Q: The target is the STAS-like domain-containing protein from Pasteurella multocida: MKRKQMTNEIKIYVKDFSDDPFGRDDNDGPFNGDKFRREYLSDAFKKFDKIIVDFDGLQAFPGTSFIGSAFVGLMTIDKIPYQTILSKLEVLPKDSVYPETVKIILNTQRHLTIGRL

The starting antibody Fv, numbered sequentially along each chain, is: VH: DVQLQESGPSLVKPSQTLSLTCSVTGDSGRALKVSWIRKFPGNRLEYMGYVTPFGKTDYNPSLKSRISITRDTSKNQYYLDLNSVTTEDTATYYCANLPRGYWGQGTLVTVSA VL: DIVLTQSPATLSVTPGNSVSLSCRASQSVGKYLHWYQQKSHESPRLLIKFGKKLQSGIPSRFSGSGSGTDFTLSINSVETEDFGMYFCQQELALPYTFGGGTKLEIK

Backbone model:
Amino acid sequence: MKRKQMTNEIKIYVKDFSDDPFGRDDNDGPFNGDKFRREYLSDAFKKFDKIIVDFDGLQAFPGTSFIGSAFVGLMTIDKIPYQTILSKLEVLPKDSVYPETVKIILNTQRHLTIGRL
Amino acid sequence: DVQLQESGPSLVKPSQTLSLTCSVTGDSGRALKVSWIRKFPGNRLEYMGYVTPFGKTDYNPSLKSRISITRDTSKNQYYLDLNSVTTEDTATYYCANLPRGYWGQGTLVTVSA
Amino acid sequence: DIVLTQSPATLSVTPGNSVSLSCRASQSVGKYLHWYQQKSHESPRLLIKFGKKLQSGIPSRFSGSGSGTDFTLSINSVETEDFGMYFCQQELALPYTFGGGTKLEIK
């Protein structure tokens, strides 16, 4: 069987972590952005070439604190360069607020990885 | 349309290791967190712990010295190992993804000499 | 560990009547309380999440209320398929814990 060129890819549904995620860290609640990063995103970015994060099906918008802890923490805690995150990350649903929200939050904080590690 | 199914021996002798498999079908690309829960005779439910698709675990402290939850992503299978069992470990064992409410059918494991 | 106390332990009801089942937590669990139904020889079935969110496929006669320490599952006009065990479960802190259950049985 002819094998096509394959991107090593994973799709992560935030709903599988929690359908009502919220907050920055354990002080804010049990399904927070730091925990989502630790349990899902950190290893996904280490092991895969493309990471799809799908926010479909949540009860409510998890808040910019959740998104910040989850995605900015990849730069500040996991030490993943901003450009690497941009190159690997796709956010769904495409016609939702999530792709632009994540992009803005990452871009605003992109300096946190320069010269720090 | 994700399905979970437990498998393993129904009878285990005291002091041995209880080993169960959770097989996940229905969505091969899905990154699931899998929990193990058991129901004792008398209908008491106990949460045992979970494993993420990336191997991160967190265990019930009462079991931490005896439990291991692992996974094989190539087979989409999740494993429970419980060491040094006694008759008090007799229970129906379930694997589950709690956020979505997906539960396996359960498997009764009897610990008896 | 957070202890969940369910009352009553057994509730006998004639089909068509309405009932309420109580779950009380030993400390606040916020909204992180879920309700399950389990019939004989079946797996637990998730009914209500976060105290009040009815799950897909669950009849509208089921409802949940409460937050913090006091939670109620209500069944309006009980049907014969509703008989079985009902458990609450907290998801605020590990280890997650379950209540001892309420058995709903035909009067």

A: All structures and outcomes here are computed predictions, and none has been measured in the laboratory.

Q: The first variant combines heavy Val34Ile and Lys56Ser with light Glu91Ser and Ala93Lys. Heavy Lys56 forms a salt bridge with target Asp43, light Glu91 rests against target Phe31, and the other two make no lasting contact. What happens?

A: The set is predicted to be tolerated, without a gain, so the starting design stays. Heavy Ser56 gives up the salt bridge, while light Ser91 still meets target Phe31. A new backbone hydrogen bond between heavy Ala31 and target Lys11 may compensate.

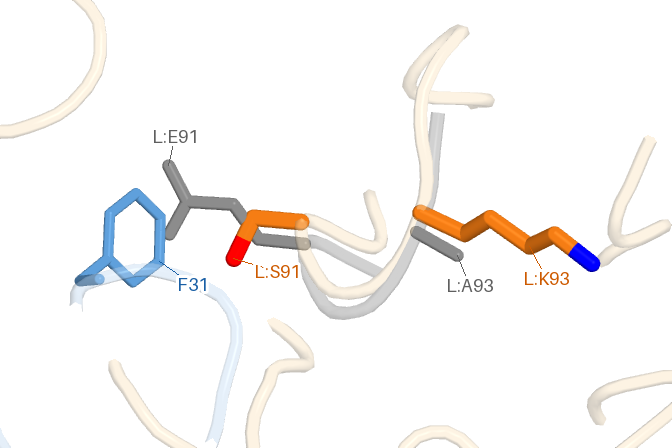
Light Glu91Ser and Ala93Lys near target Phe31, with old side chains gray, new ones orange and target residues blue. Each close-up shows one of several predicted models, with close polar atoms joined by dashes; the text counts only contacts that most of the models share.

Q: What about heavy Phe54Lys, Pro99His and Arg100Asp? Phe54, in CDR-H2, nestles among target Ile10, Ile12, Tyr40, Asp43, Ala44 and Phe48. In CDR-H3, Pro99 touches target Asp16 and Arg100 pairs with its charge.

A: Predicted affinity decreases sharply, and no reliable binding arrangement emerges. Placing lysine in a largely hydrophobic patch and aspartate near another acid could both contribute.

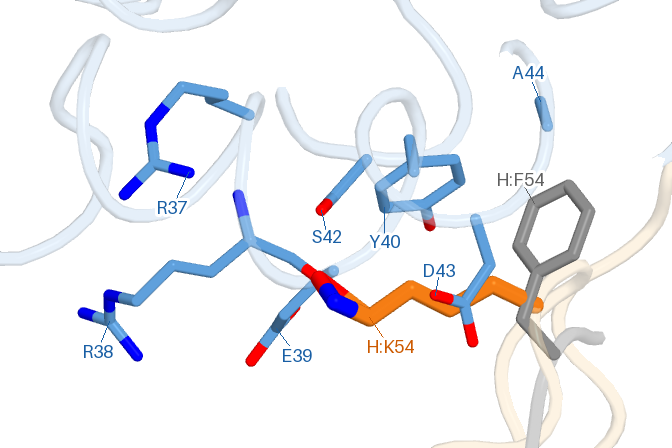
Heavy Phe54Lys near target Tyr40, Asp43 and Ala44.

Q: And heavy Lys33Thr alone? This CDR-H1 lysine only grazes target Phe17, Phe31, Glu39 and Tyr40.

A: The modelled interaction gets stronger, making this the best design so far. Thr33 hydrogen-bonds to target Tyr40 through both backbone and side chain, and the heavy Ala31 backbone bond reappears. A short polar residue seems to fit better than a long charged one.

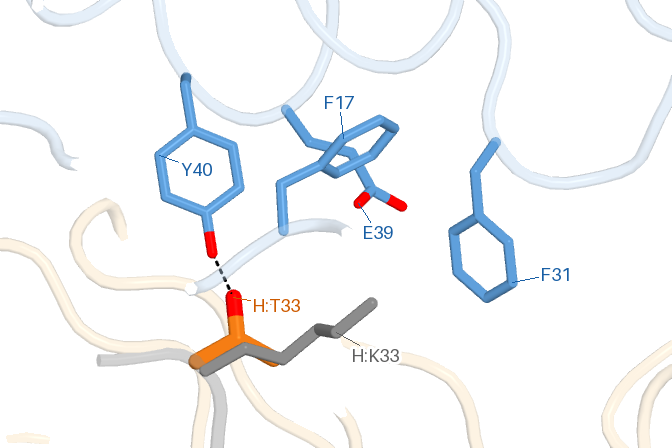
Heavy Lys33Thr with target Phe17, Phe31, Glu39 and Tyr40.

Q: On that background come heavy Arg100Asn and light Lys53Arg and Gln55Glu. Heavy Arg100 lies against target Asp16 and the similarly charged Lys15. In CDR-L2, Lys53 contacts target Gln59, which Gln55 only brushes.

A: Predicted affinity increases, and all three are carried forward. Heavy Asn100 hydrogen-bonds to target Asp16, and light Arg53 gains a salt bridge with target Asp19. Less repulsion and the new charge pair plausibly outweigh light Glu55 sitting near that same Asp19 and the loss of the heavy Ala31 bond.

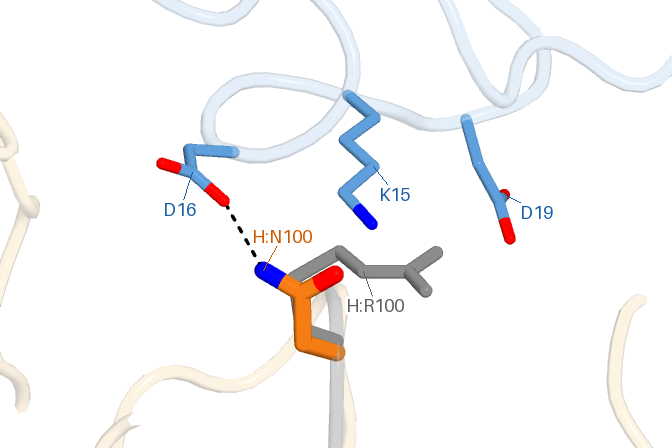
Heavy Arg100Asn with target Lys15, Asp16 and Asp19.

Q: How do light Lys31Pro, Lys49Arg and Glu91Pro fare? Lys31 and the framework residue Lys49 form salt bridges with target Asp20 and Asp19 respectively, and Glu91 meets target Phe31.

A: This variant is predicted to bind more weakly than the best design so far. Both salt bridges disappear, even though arginine keeps the charge, and Pro91 hardly reaches the target. Losing hold of the acidic loop is a likely cause.

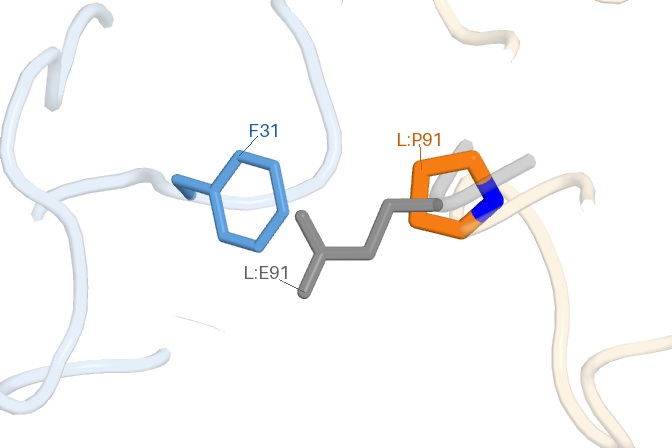
Light Glu91Pro beside target Phe31.

Q: Consider heavy Thr52Val, Pro53Arg and Phe54Trp with light Lys49Asn. The heavy residues contact target Glu39, target Tyr40 and the hydrophobic patch respectively, while light Lys49 pairs with target Asp19.

A: The modelled interaction gets much weaker. Heavy Val52 keeps its contact, but Arg53 loses target Tyr40, and Trp54 trades target Ile12 for Lys47. Light Asn49 offers only a hydrogen bond. Added bulk in CDR-H2 and the lost charge pair may share the blame.

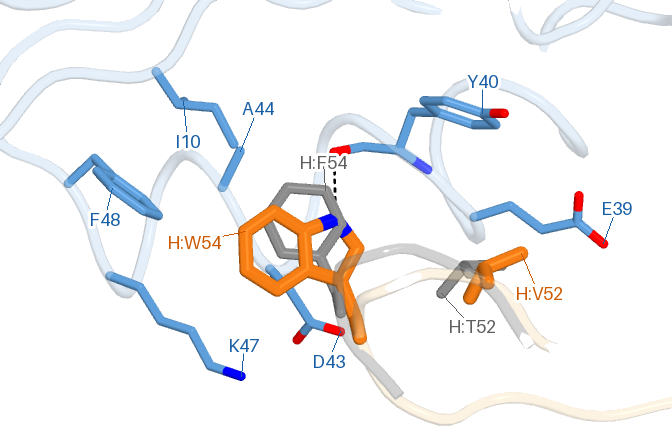
Heavy Phe54Trp and Thr52Val with target Ile10, Glu39, Tyr40, Lys47 and Phe48.

Q: What does light Glu91Ser do by itself, where the CDR-L3 glutamate leans on target Phe31?

A: Predicted affinity is essentially unchanged, and Glu91 stays. Serine keeps the contact, suggesting that the charge is dispensable.

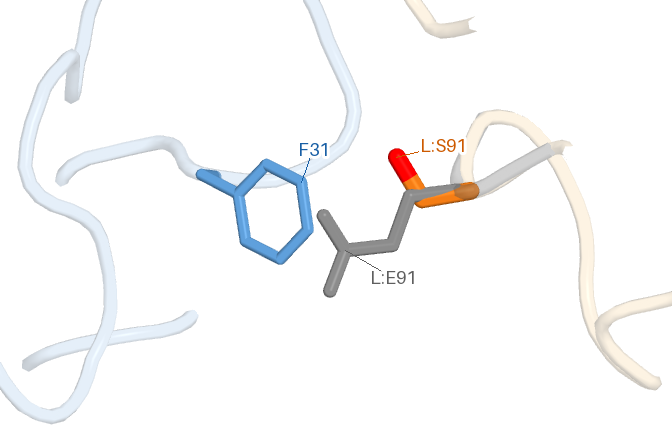
Light Glu91Ser beside target Phe31.

Q: Next come heavy Asn100Ile and light Lys49Pro, Phe50Tyr and Arg53Thr. Heavy Asn100 hydrogen-bonds to target Asp16, light Lys49 and Arg53 pair with target Asp19, and light Phe50 lies against target Asp20.

A: The combination is predicted to be damaging. Light Tyr50 adds a hydrogen bond to target Asp19, but both salt bridges there vanish, and heavy Ile100 merely touches target Asp16. These acids appear to prefer charged or polar partners.

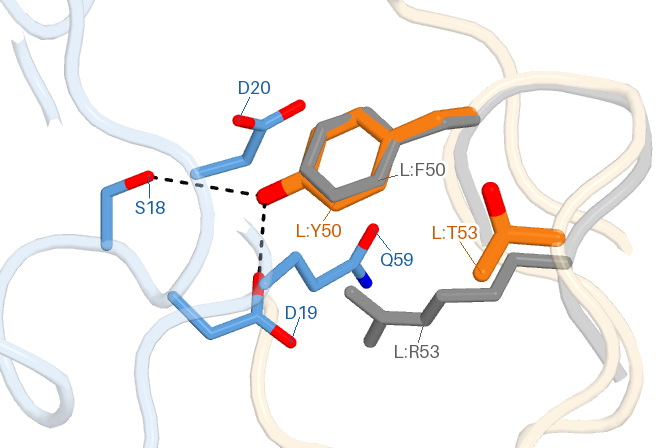
Light Phe50Tyr and Arg53Thr with target Asp19, Asp20 and Gln59.

Q: Take heavy Pro99Lys with light Tyr32Ile, Arg53Thr and Leu92Phe. Heavy Pro99 contacts target Asp16 and Phe17. Light Tyr32 covers target Pro30 and Phe31, Leu92 also meets Pro30, and Arg53 pairs with target Asp19.

A: Predicted affinity decreases steeply. No dependable structure of the complex results, so contacts cannot identify the cause.

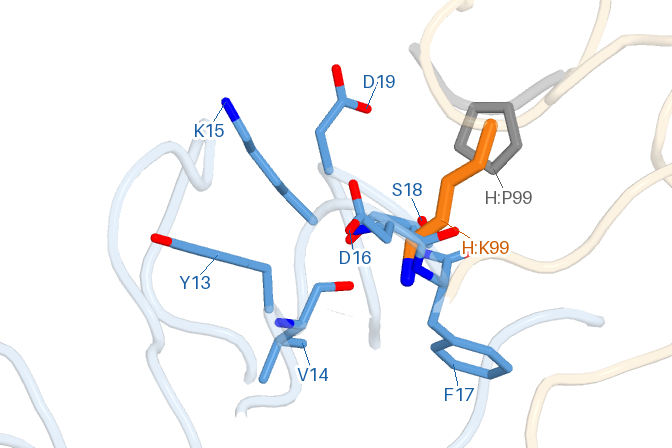
Heavy Pro99Lys, overlaid on the earlier design's pose, near target Lys15, Asp16 and Phe17.

Q: What if the only substitution is heavy Phe54Tyr, in the patch around target Ile10, Ile12 and Phe48?

A: The modelled interaction gets weaker. Tyrosine keeps most neighbours but loses target Ile10. Its hydroxyl probably suits this greasy site poorly.

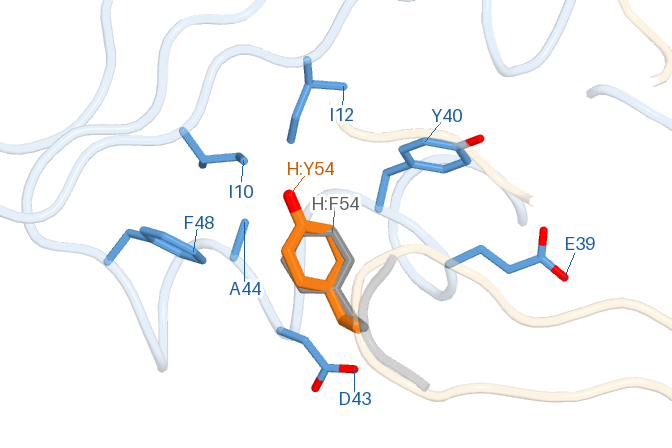
Heavy Phe54Tyr among target Ile10, Ile12, Tyr40 and Phe48.

Q: And heavy Thr33Phe, where threonine hydrogen-bonds to target Tyr40?

A: It is predicted to bind more weakly. The ring lies against target Glu39 and Tyr40, but that apparently cannot replace the hydrogen bonding.

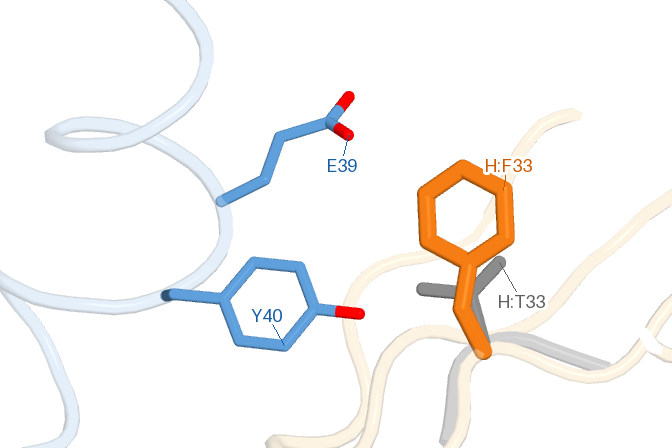
Heavy Thr33Phe beside target Glu39 and Tyr40.

Q: How about heavy Lys56Arg and Pro99Met with light Tyr32Leu? Heavy Lys56 pairs with target Asp43, heavy Pro99 meets target Asp16 and Phe17, and light Tyr32 covers target Pro30 and Phe31.

A: This is predicted to be highly damaging, with no trustworthy pose. All three variants that enlarge heavy residue 99 end this way, hinting at limited room, though two also remove light Tyr32 and none isolates the effect.

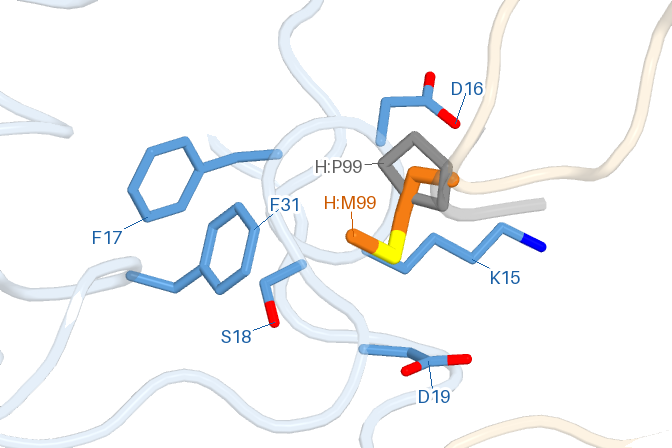
Heavy Pro99Met near target Asp16, Phe17 and Phe31.

Q: What follows from heavy Tyr50Ile, Phe54Gln and Asn100Ser? Tyr50 and Asn100 hydrogen-bond to target Glu39 and Asp16 respectively, and Phe54 fills the hydrophobic patch.

A: A large decrease in predicted affinity follows. Both hydrogen bonds go, and Gln54 touches only target Glu39 and Asp43. Losing these anchors together probably explains it.

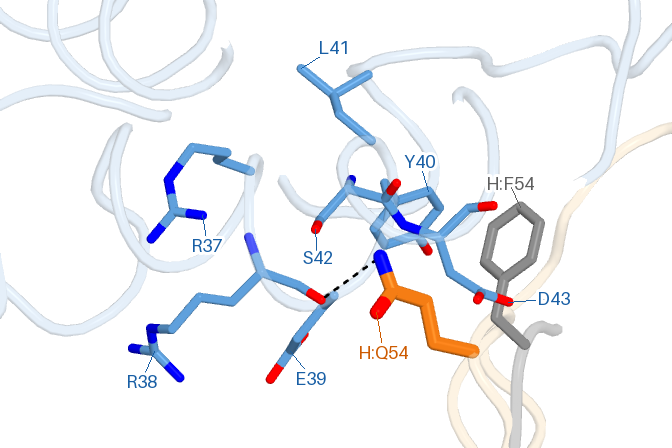
Heavy Phe54Gln near target Glu39, Tyr40 and Asp43.

Q: Another variant has heavy Ala31Leu, Thr52Ala, Lys56Ile and Pro99Ala. Ala31 now only skims the target around Ile10. Thr52 contacts target Glu39, Lys56 pairs with target Asp43, and Pro99 meets target Asp16 and Phe17.

A: The set is predicted to be advantageous and becomes the best design so far. Leu31 reaches target Ile10 and Ile12, Ile56 lies along target Arg38 and Glu39, and Ala52 retains its contact, while Ala99 makes little. Added hydrophobic packing may outweigh the lost salt bridge, but no single substitution can be credited.

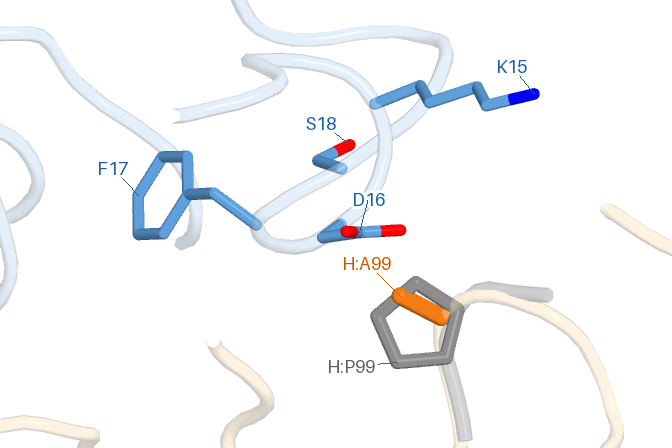
Heavy Pro99Ala near target Lys15, Asp16, Phe17 and Ser18.

Q: From there, what about heavy Pro53Val, where proline sits against target Tyr40?

A: Predicted affinity decreases. Valine keeps that contact, although heavy Arg30 loses its packing against target Asp16. The contacts explain little, but proline may help shape the loop.

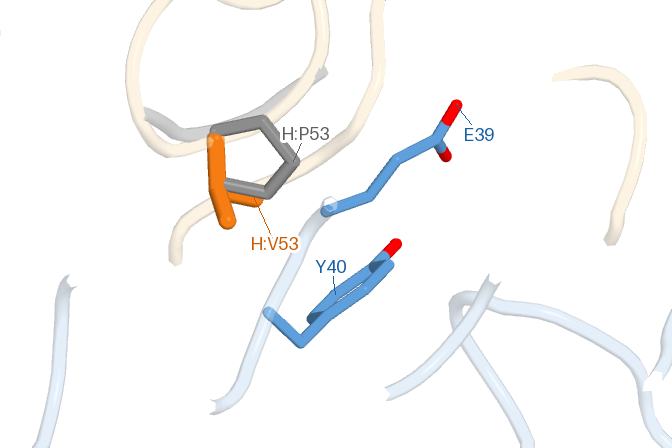
Heavy Pro53Val beside target Glu39 and Tyr40.

Q: And heavy Thr33Met and Asn100Trp with light Leu94Tyr and Tyr96Trp? The heavy residues hydrogen-bond to target Tyr40 and Asp16 respectively. Both light residues graze target Lys35, and Tyr96 also grazes target Phe31.

A: The modelled interaction gets weaker. Heavy Trp100 still bonds to target Asp16 and light Trp96 gains contact with target Phe31, but light Tyr94 finds no steady partner. Heavy Met33 loses the bonds to target Tyr40, a likely contributor.

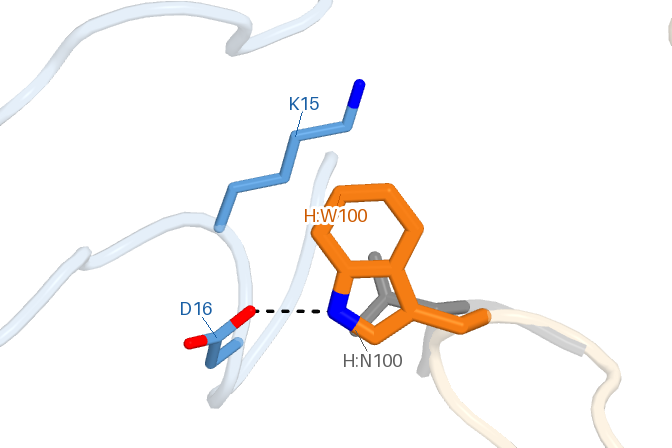
Heavy Asn100Trp beside target Lys15 and Asp16.

Q: Which design is best overall?

A: It carries heavy Ala31Leu, Lys33Thr, Thr52Ala, Lys56Ile, Pro99Ala and Arg100Asn with light Lys53Arg and Gln55Glu, and is predicted to bind far more tightly than the start: VH: DVQLQESGPSLVKPSQTLSLTCSVTGDSGRLLTVSWIRKFPGNRLEYMGYVAPFGITDYNPSLKSRISITRDTSKNQYYLDLNSVTTEDTATYYCANLANGYWGQGTLVTVSA VL: DIVLTQSPATLSVTPGNSVSLSCRASQSVGKYLHWYQQKSHESPRLLIKFGKRLESGIPSRFSGSGSGTDFTLSINSVETEDFGMYFCQQELALPYTFGGGTKLEIK

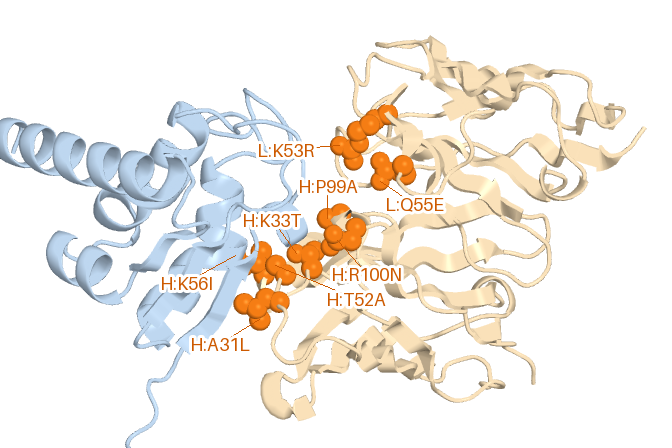
The final complex, with the target pale blue, the binder pale orange and substituted side chains as orange spheres.

Q: What does this target want from a binder?

A: The predictions favor heavy Phe54 and Leu31 on the hydrophobic patch around target Ile10, with heavy Pro53 and the small, hydrogen-bonding Thr33 at target Tyr40. Single substitutions support the choices at heavy 33, 53 and 54, while the rest comes from combinations and contacts.

The target's acids suit polar or positive partners: heavy Tyr50 for Glu39, heavy Arg30 and Asn100 for Asp16, light Lys49 and Arg53 for Asp19, and light Lys31 for Asp20. Light Tyr32 covers target Pro30 and Phe31, while light 91 also accepts serine.

The predictions argue against long or bulky residues at heavy 33, added polarity at heavy 54, removing the light chain's salt bridges and, more tentatively, enlarging heavy 99.